A binder to this site on the tetrahydromethanopterin synthesis protein of a Rickettsiales bacterium has to cover nonpolar side chains interspersed with charges and exposed backbone. Covering them displaces water, so any polar group buried along the way needs a new partner.

Target sequence: MIFESIITSIDSLGRTNVAPFGIKREHDFIFISPYIPSKTFDNLKLNKIGAVNYVDDSEIFVNCIIGKNEFSLKRCTKVACFYLEKALTVEEFLVDDFLSHKLRPTFKCKILKTNKVKAFMGHNRSRAAIIEACILASRIKILEEKKIFDELNYLSIAISKTSGKKELILWQALNNFIRKELKLKKKHD

Starting minibinder, 63 residues: MPRRRFRSEADLEAAAKDYYDKYYGPDAFDRLSPSEQQALKERFKRMASDPNYSFYAGFDFFN

Predicted starting complex, target first:
């Protein structure tokens, strides 16, 4: 089973990287499989520490995809890393093993500490739809334009029925990003 | 905003090779198949043109 999460990691200059990952969980272990090249791969190879952040706010995912580097951070207590202030649950981890692969290796990570920061208040369909649209955005180079727009049209039903003002703004920003990226793809194809 | 573009295909390949060999050992890039080399070069090219490429490269909900 894959869980959508945000991985925080730290580079050699003390800069925090914030990136979305689908992770696998098994008992006290998590498995993180970055494609290479990536900052998450570099940071986990460098210092073998990080944190898993479980969030219900889709703004974090949108900001990762559109490149808006505006994240409120707090210091971890077991590892020399940071976690998202907006996280509901944080898992501080140490890399226990490295499973080699030519272009998508896997880090097996031991959970050292779990912090339950905030309660989950319930599923919102618009937040889920925004995360799905983030996935579409990450695949613009490999998906057909018609498929992207067809799926966005379907997802817009949840937006129209269950969005708050913030989710509408995020949805519009993400659609604008996708349209811009599709234009750039056509220009170079 | 793009930070830089590679001047030639040779420059892009050299950057991809230097990165890969750093983590996988000397000449490891040369032992990749042509399709694997191309995949790494395409990702490296995107990283150079996008200041937030690490978010993209890590943003994979596929298994």
């Amino acid at each position: 089973m894959i869980f959508e999460s945000i991985i925080t990691s730290i580079d050699s200059l003390g800069r925090t990287n914030v990136a979305p990952f689908g992770i696998k969980r098994e008992h006290d272990f998590i498995f993180i499989s970055p494609y290479i090249p990536s900052k998450t791969f570099d940071n986990l190879k460098l210092n073998k520490i990080g944190a898993v952040n479980y969030v219900d706010d889709s703004e974090i995912f949108v900001n990762c995809i559109i490149g808006k580097n505006e994240f409120s951070l707090k210091r971890c207590t077991k590892v020399a890393c940071f976690y998202l202030e907006k996280a509901l649950t944080v898992e501080e981890f140490l890399v226990d093993d490295f499973l080699s692969h030519k272009l998508r290796p896997t880090f097996k990570c031991k959970i050292l500490k779990t912090n339950k920061v905030k309660a989950f208040m319930g599923h919102n369909r618009s937040r889920a739809a925004i995360i799905e649209a983030c996935i579409l955005a990450s695949r613009i180079k490999i998906l057909e334009e018609k498929k992207i727009f067809d799926e966005l049209n379907y997802l817009s039903i949840a937006i129209s029925k269950t969005s708050g003002k913030k989710e509408l703004i995020l949805w519009q920003a993400l659609n604008n990003f996708i349209r811009k990226e599709l234009k750039l793809k056509k220009k170079h194809d | 905003m793009p930070r830089r573009r590679f001047r030639s295909e040779a420059d892009l390949e050299a950057a991809a090779k230097d990165y890969y060999d750093k983590y996988y050992g000397p000449d490891a890039f040369d032992r990749l198949s042509p399709s694997e080399q191309q995949a790494l070069k395409e990702r490296f090219k995107r990283m150079a043109s996008d200041p937030n490429y690490s978010f993209y490269a890590g943003f994979d909900f596929f298994n």

All structures and binding outcomes here are computed, not measured. Each mutant is compared with the reference, the best design so far, and substitutions always refer to the binder.

Y24F takes the hydroxyl from a first-helix tyrosine that lies against target I36 and H101 and hydrogen-bonds to the H101 backbone. Should it be adopted, the target is predicted to be held about equally tightly. The phenylalanine contacts target I36, F41, F98 and P105, and this packing may offset the lost bond. The starting design remains the reference.

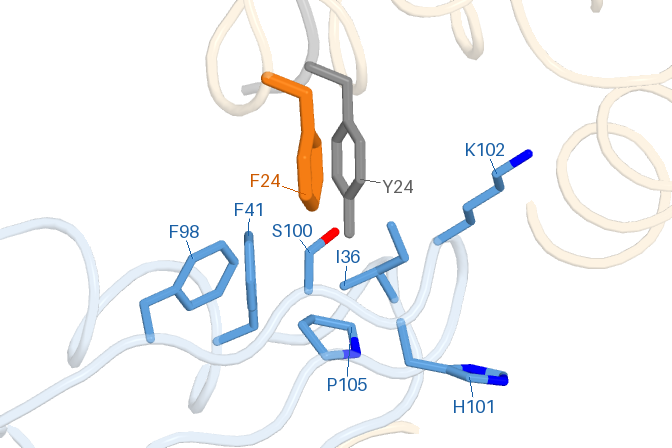
Y24F near target I36, F41, F98 and H101, with the old side chain gray, the new one orange and target residues blue. The close-ups each come from a single predicted structure, whose polar contacts are dashed; a bond that most other predictions lack is treated as absent in the text.

M47Y replaces a second-helix methionine resting on target P37. With it, the binder is expected to bind more tightly. The tyrosine keeps P37, adds target S38 and hydrogen-bonds to target D42, although binder R43 loses its bonds to the target backbone. A ring that covers proline while offering a hydroxyl to aspartate plausibly suits this mixed patch. M47Y enters the reference.

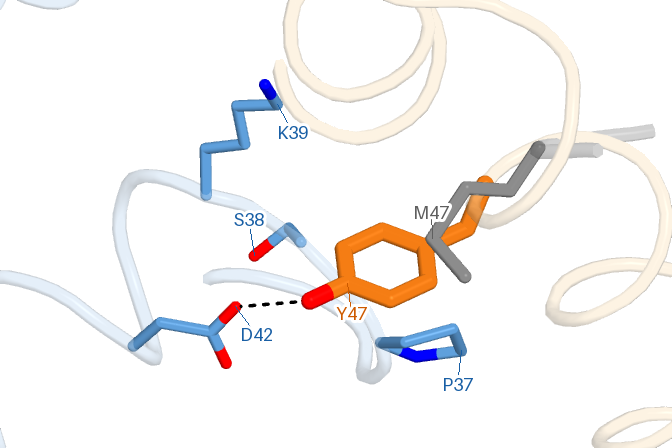
M47Y beside target P37, S38, K39 and D42.

F61L shrinks a ring in the binder's tail loop that touches target F21, S33, Y35 and R104. Bottom line: predicted binding is essentially unaffected. The leucine finds no lasting contact, which suggests the ring contributes little despite its neighbors. F61 stays.

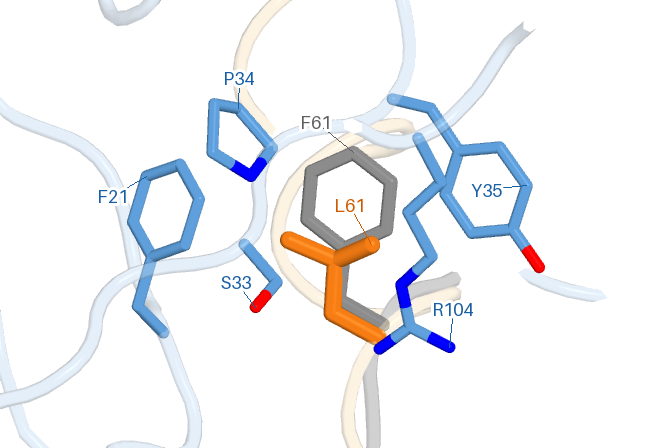
F61L with target F21, S33, Y35 and R104.

P51D changes a loop proline that only grazes target K39. Should it be adopted, the modelled hold on the target stays about the same. The aspartate bonds to K39 through its backbone, with no salt bridge appearing, so the added charge seems to go unused. The reference keeps P51.

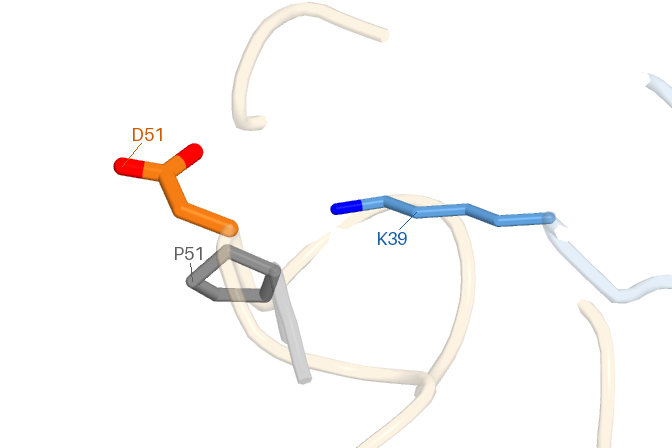
P51D next to target K39.

A57D and F59W arrive together in the tail loop. The alanine brushes target Y35, P37 and S38, while the phenylalanine sits among target P20, F61, I65, C134, I135 and S138. With both, the binder is expected to bind more tightly. D57 hydrogen-bonds to target N17 and T40, pairs backbone to backbone with Y35, and contacts A19, F21 and S38. W59 retains much of the nonpolar pocket, reaches target I131 and hydrogen-bonds to target E4. Each appears to combine fit with polar pairing, but neither is tested alone to apportion the gain. Both join the reference.

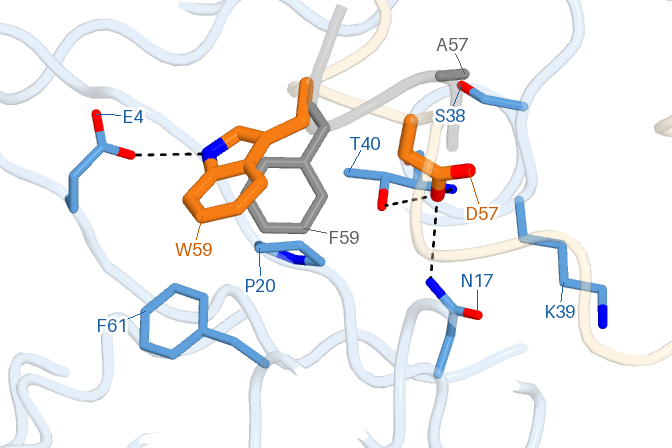
A57D and F59W among target E4, N17, P20, S38, T40 and F61.

F62G removes a tail side chain that leans on target K141. Bottom line: no clear change in computed binding. The glycine only skims target R139, so the ring's contact is probably dispensable. The reference is unchanged.

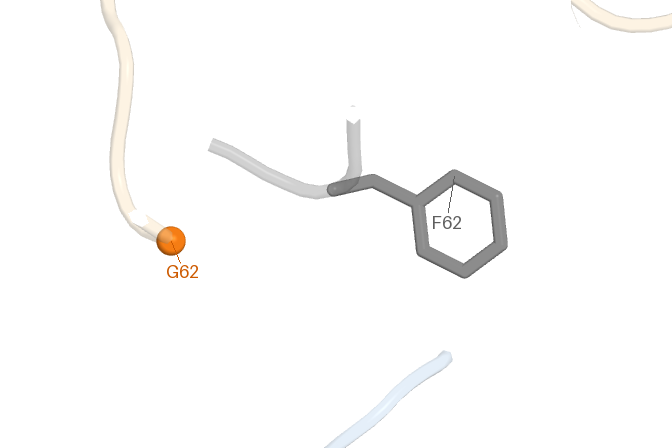
F62G, with the old binder laid onto the new pose and no target residue close enough to draw.

A39I enlarges a second-helix alanine at the edge of target L103, while F55A trims a loop ring lying on target P20, C64, I65 and S138. Should the pair be adopted, the target is expected to be held about as tightly as before. I39 settles against L103, and A55 retains only glancing contact with C64 and I65. A gain could be masking a loss, or both could be neutral. Neither is kept.

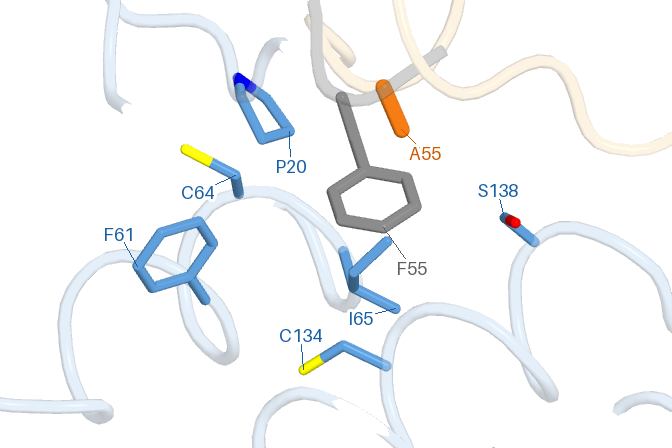
F55A, from the double mutant, near target P20, C64, I65 and S138.

F55A alone removes the same ring from that patch. With it, the binder is predicted to bind just about as tightly. The alanine still meets target C64 and I65, so a small side chain apparently suffices, and A39I probably has little to compensate for in the double mutant. F55 stays.

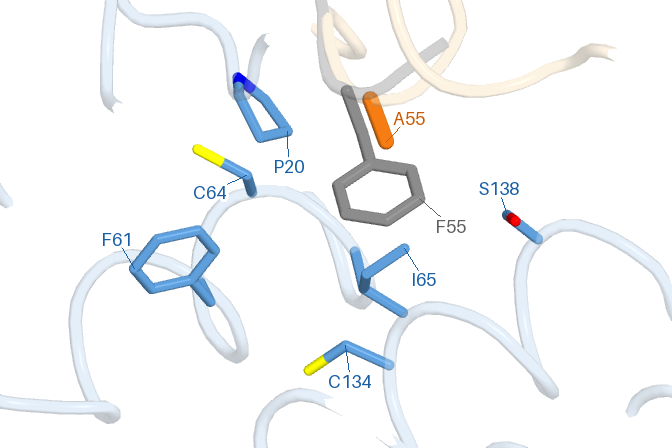
The single substitution F55A near target P20, C64, I65 and S138.

Y19L replaces a first-helix tyrosine that contacts target P37 and hydrogen-bonds to D42, and Y53R replaces a loop tyrosine just within reach of target P37 and K39. Bottom line: far poorer predicted binding. No reliable pose emerges, so new contacts cannot be read. Losing the D42 bond or bringing a positive charge near K39 could each be responsible. Both are dropped.

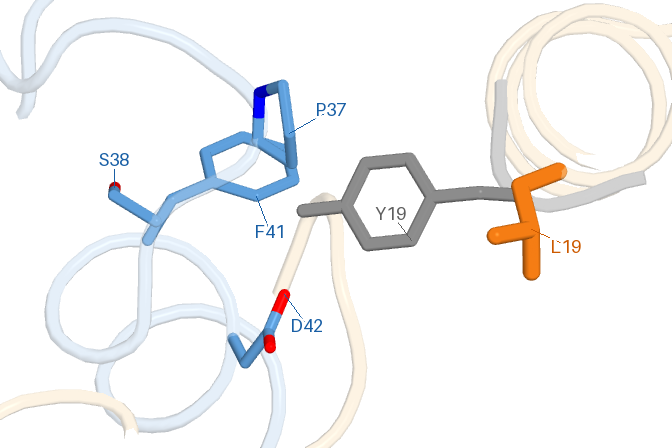
Y19L by target P37, S38, F41 and D42, with the mutant laid onto the earlier design's pose.

F61L returns on the present reference, where the binder's ring touches target R139. Should it be adopted, the predicted grip is again much the same. The leucine lies against target G22, and the repeated indifference suggests this position needs no ring. The substitution is not kept.

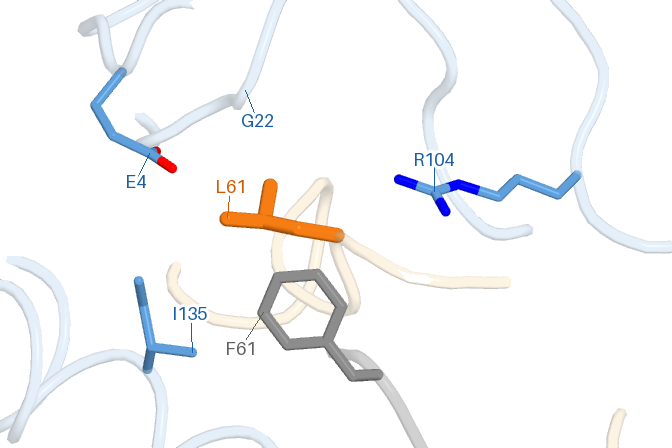
F61L near target E4, G22, R104 and I135, with the old binder laid onto the new pose.

L32K puts a charge on a loop position that rests on target K102, and F55H makes the ring over target P20, C64, I65 and S138 more polar. With these, the binder is expected to bind far less tightly, and its placement becomes uncertain. Lysine may repel K102, or histidine may be costly to bury. The tolerance for alanine at 55 does not clear histidine, so the cause remains open. Neither is adopted.

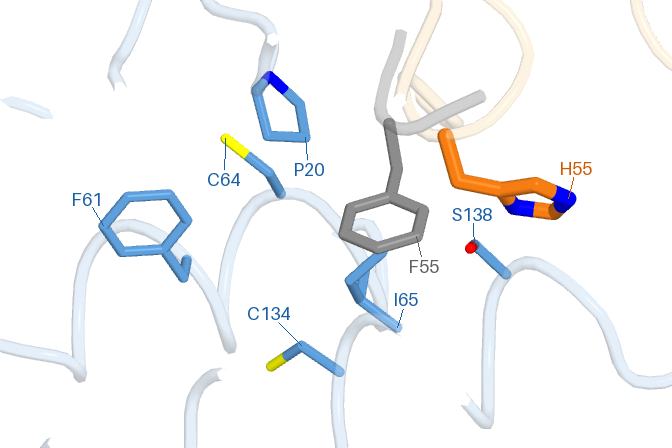
F55H with target P20, C64, I65 and S138.

R43W exchanges a second-helix arginine that lies along target Y35 and P37 and hydrogen-bonds to the I36 backbone. Bottom line: poorer computed binding. Tryptophan keeps both packing partners and adds target L103, but lacks the bond. A flexible donor may fit better than a bulky ring, though the bond is unlikely to be the whole explanation, since the M47Y mutant improves without it. R43 stays.

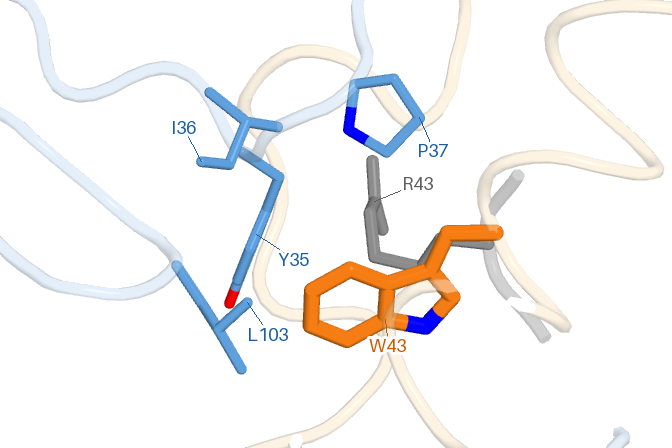
R43W against target Y35, I36, P37 and L103.

G58L adds a side chain to a tail glycine whose backbone hydrogen-bonds to target R104. Should it be adopted, the target is predicted to be held far more weakly. The leucine has no stable partner and the binder shifts, with R43 leaving target P37 and F55 leaving target I65 and S138. The loop probably needs glycine's small size or backbone freedom. G58 stays.

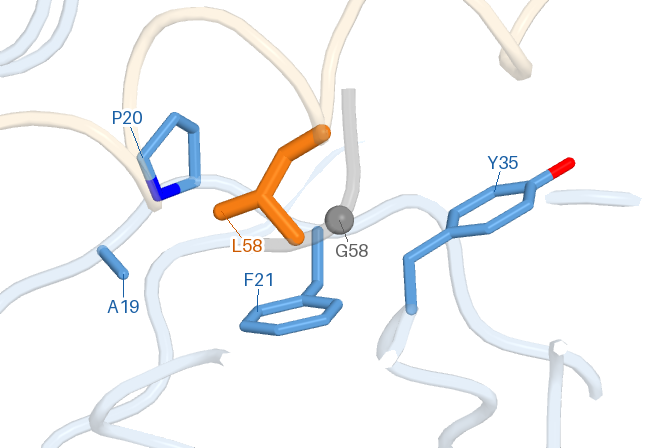
G58L near target A19, P20, F21 and Y35.

E36M and F44Y both alter the second helix, where the glutamate forms a salt bridge with target K102 and touches L103, and the phenylalanine covers target P37. With both, the binder is expected to bind about as tightly. M36 lies against K102 and L103, while Y44 stays on P37. Packing may stand in for the salt bridge, and the added hydroxyl gains no target partner. The reference stands.

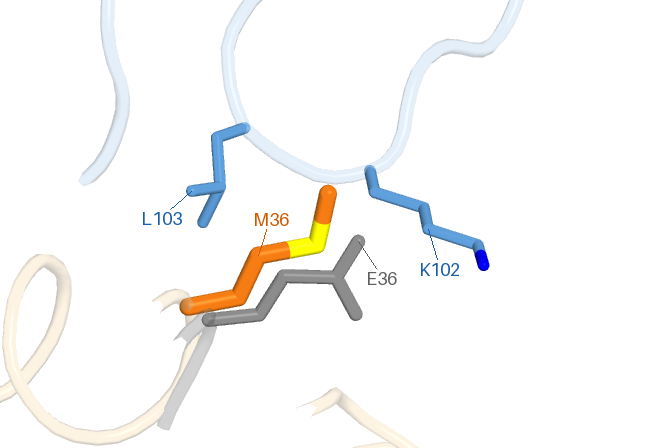
E36M beside target K102 and L103.

F61R and F62I replace the tail rings touching target R139 and K141, respectively. Bottom line: predicted binding is about unchanged. R61 approaches the like charges of target R104 and R139, and I62 makes no persistent contact. Tolerance of even this arrangement suggests a loosely held tail end. Neither is carried forward.

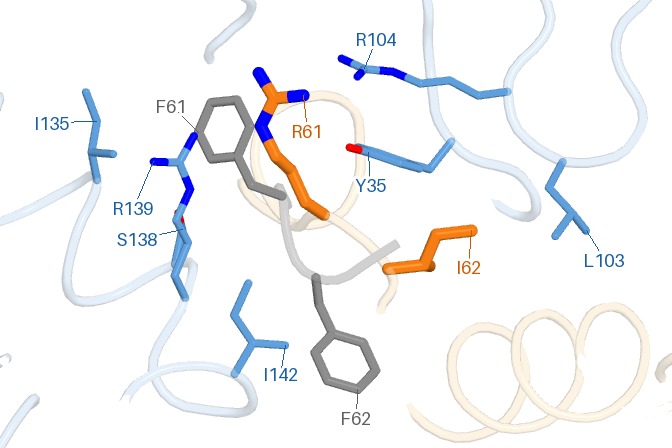
F61R and F62I near target Y35, R104, R139 and I142.

Y20A strips a first-helix tyrosine that contacts target I36 and K102 and hydrogen-bonds to the K102 backbone. Should it be adopted, the modelled hold becomes far weaker. Alanine keeps no regular contact, and binder R43 comes off target P37. The tyrosine likely anchors this region, though the shares of ring and hydroxyl are unresolved. Y20 stays.

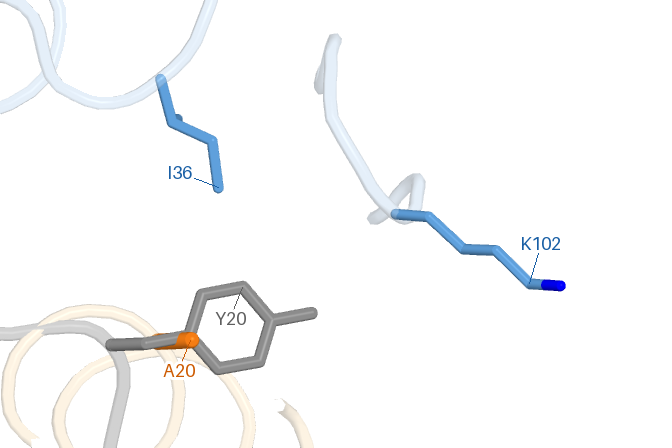
Y20A with target I36 and K102.

Y19F removes the hydroxyl that bonds to target D42, and F44M replaces a ring on target P37. With the pair, the binder is expected to bind far less tightly. F19 contacts target I36, P37 and F41 but cannot make the bond, while M44 still touches P37. Both mutants lacking the Y19 hydroxyl fare badly, which points to that bond, but each carries another substitution that could be responsible. Neither change is kept.

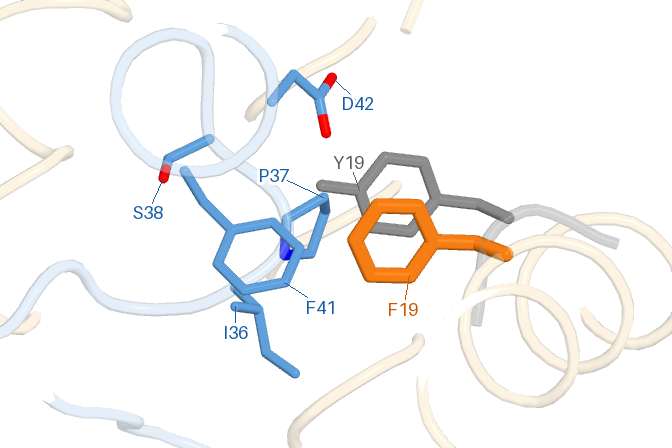
Y19F among target I36, P37, F41 and D42.

The best design overall carries M47Y, A57D and F59W. It has a confidently modelled interface and is predicted to bind far better than the start.

Final sequence: MPRRRFRSEADLEAAAKDYYDKYYGPDAFDRLSPSEQQALKERFKRYASDPNYSFYDGWDFFN

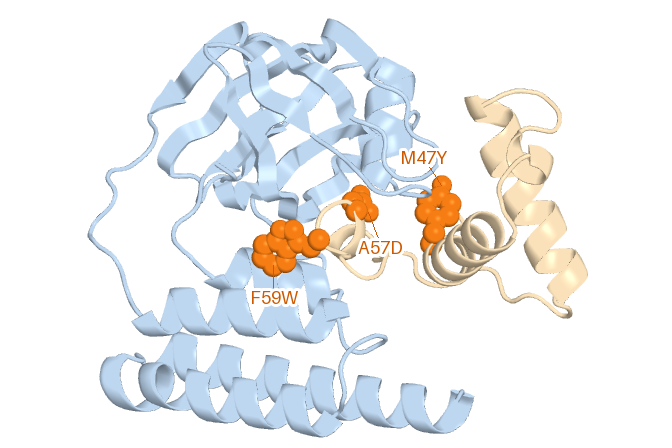
The final complex, with the target pale blue, the binder pale orange and side chains that differ from the start as orange spheres.

The predictions favor helices that cover target I36 and P37 while supplying hydrogen bonds alongside: binder Y20 to the K102 backbone, and Y47 and probably Y19 to D42. Arginine is preferred to tryptophan at binder position 43. In the tail, they favor D57 facing target N17 and T40 together with W59 in the nonpolar pocket beside target E4, with glycine between them.

Binder positions 24, 51, 55, 61 and 62 accept the single substitutions tried without predicted benefit. The changes to avoid are truncating Y20 and adding bulk at 58 or 43. Removing the Y19 hydroxyl also looks risky, as do Y53R, F44M, L32K and F55H, although the evidence against each comes only from double mutants.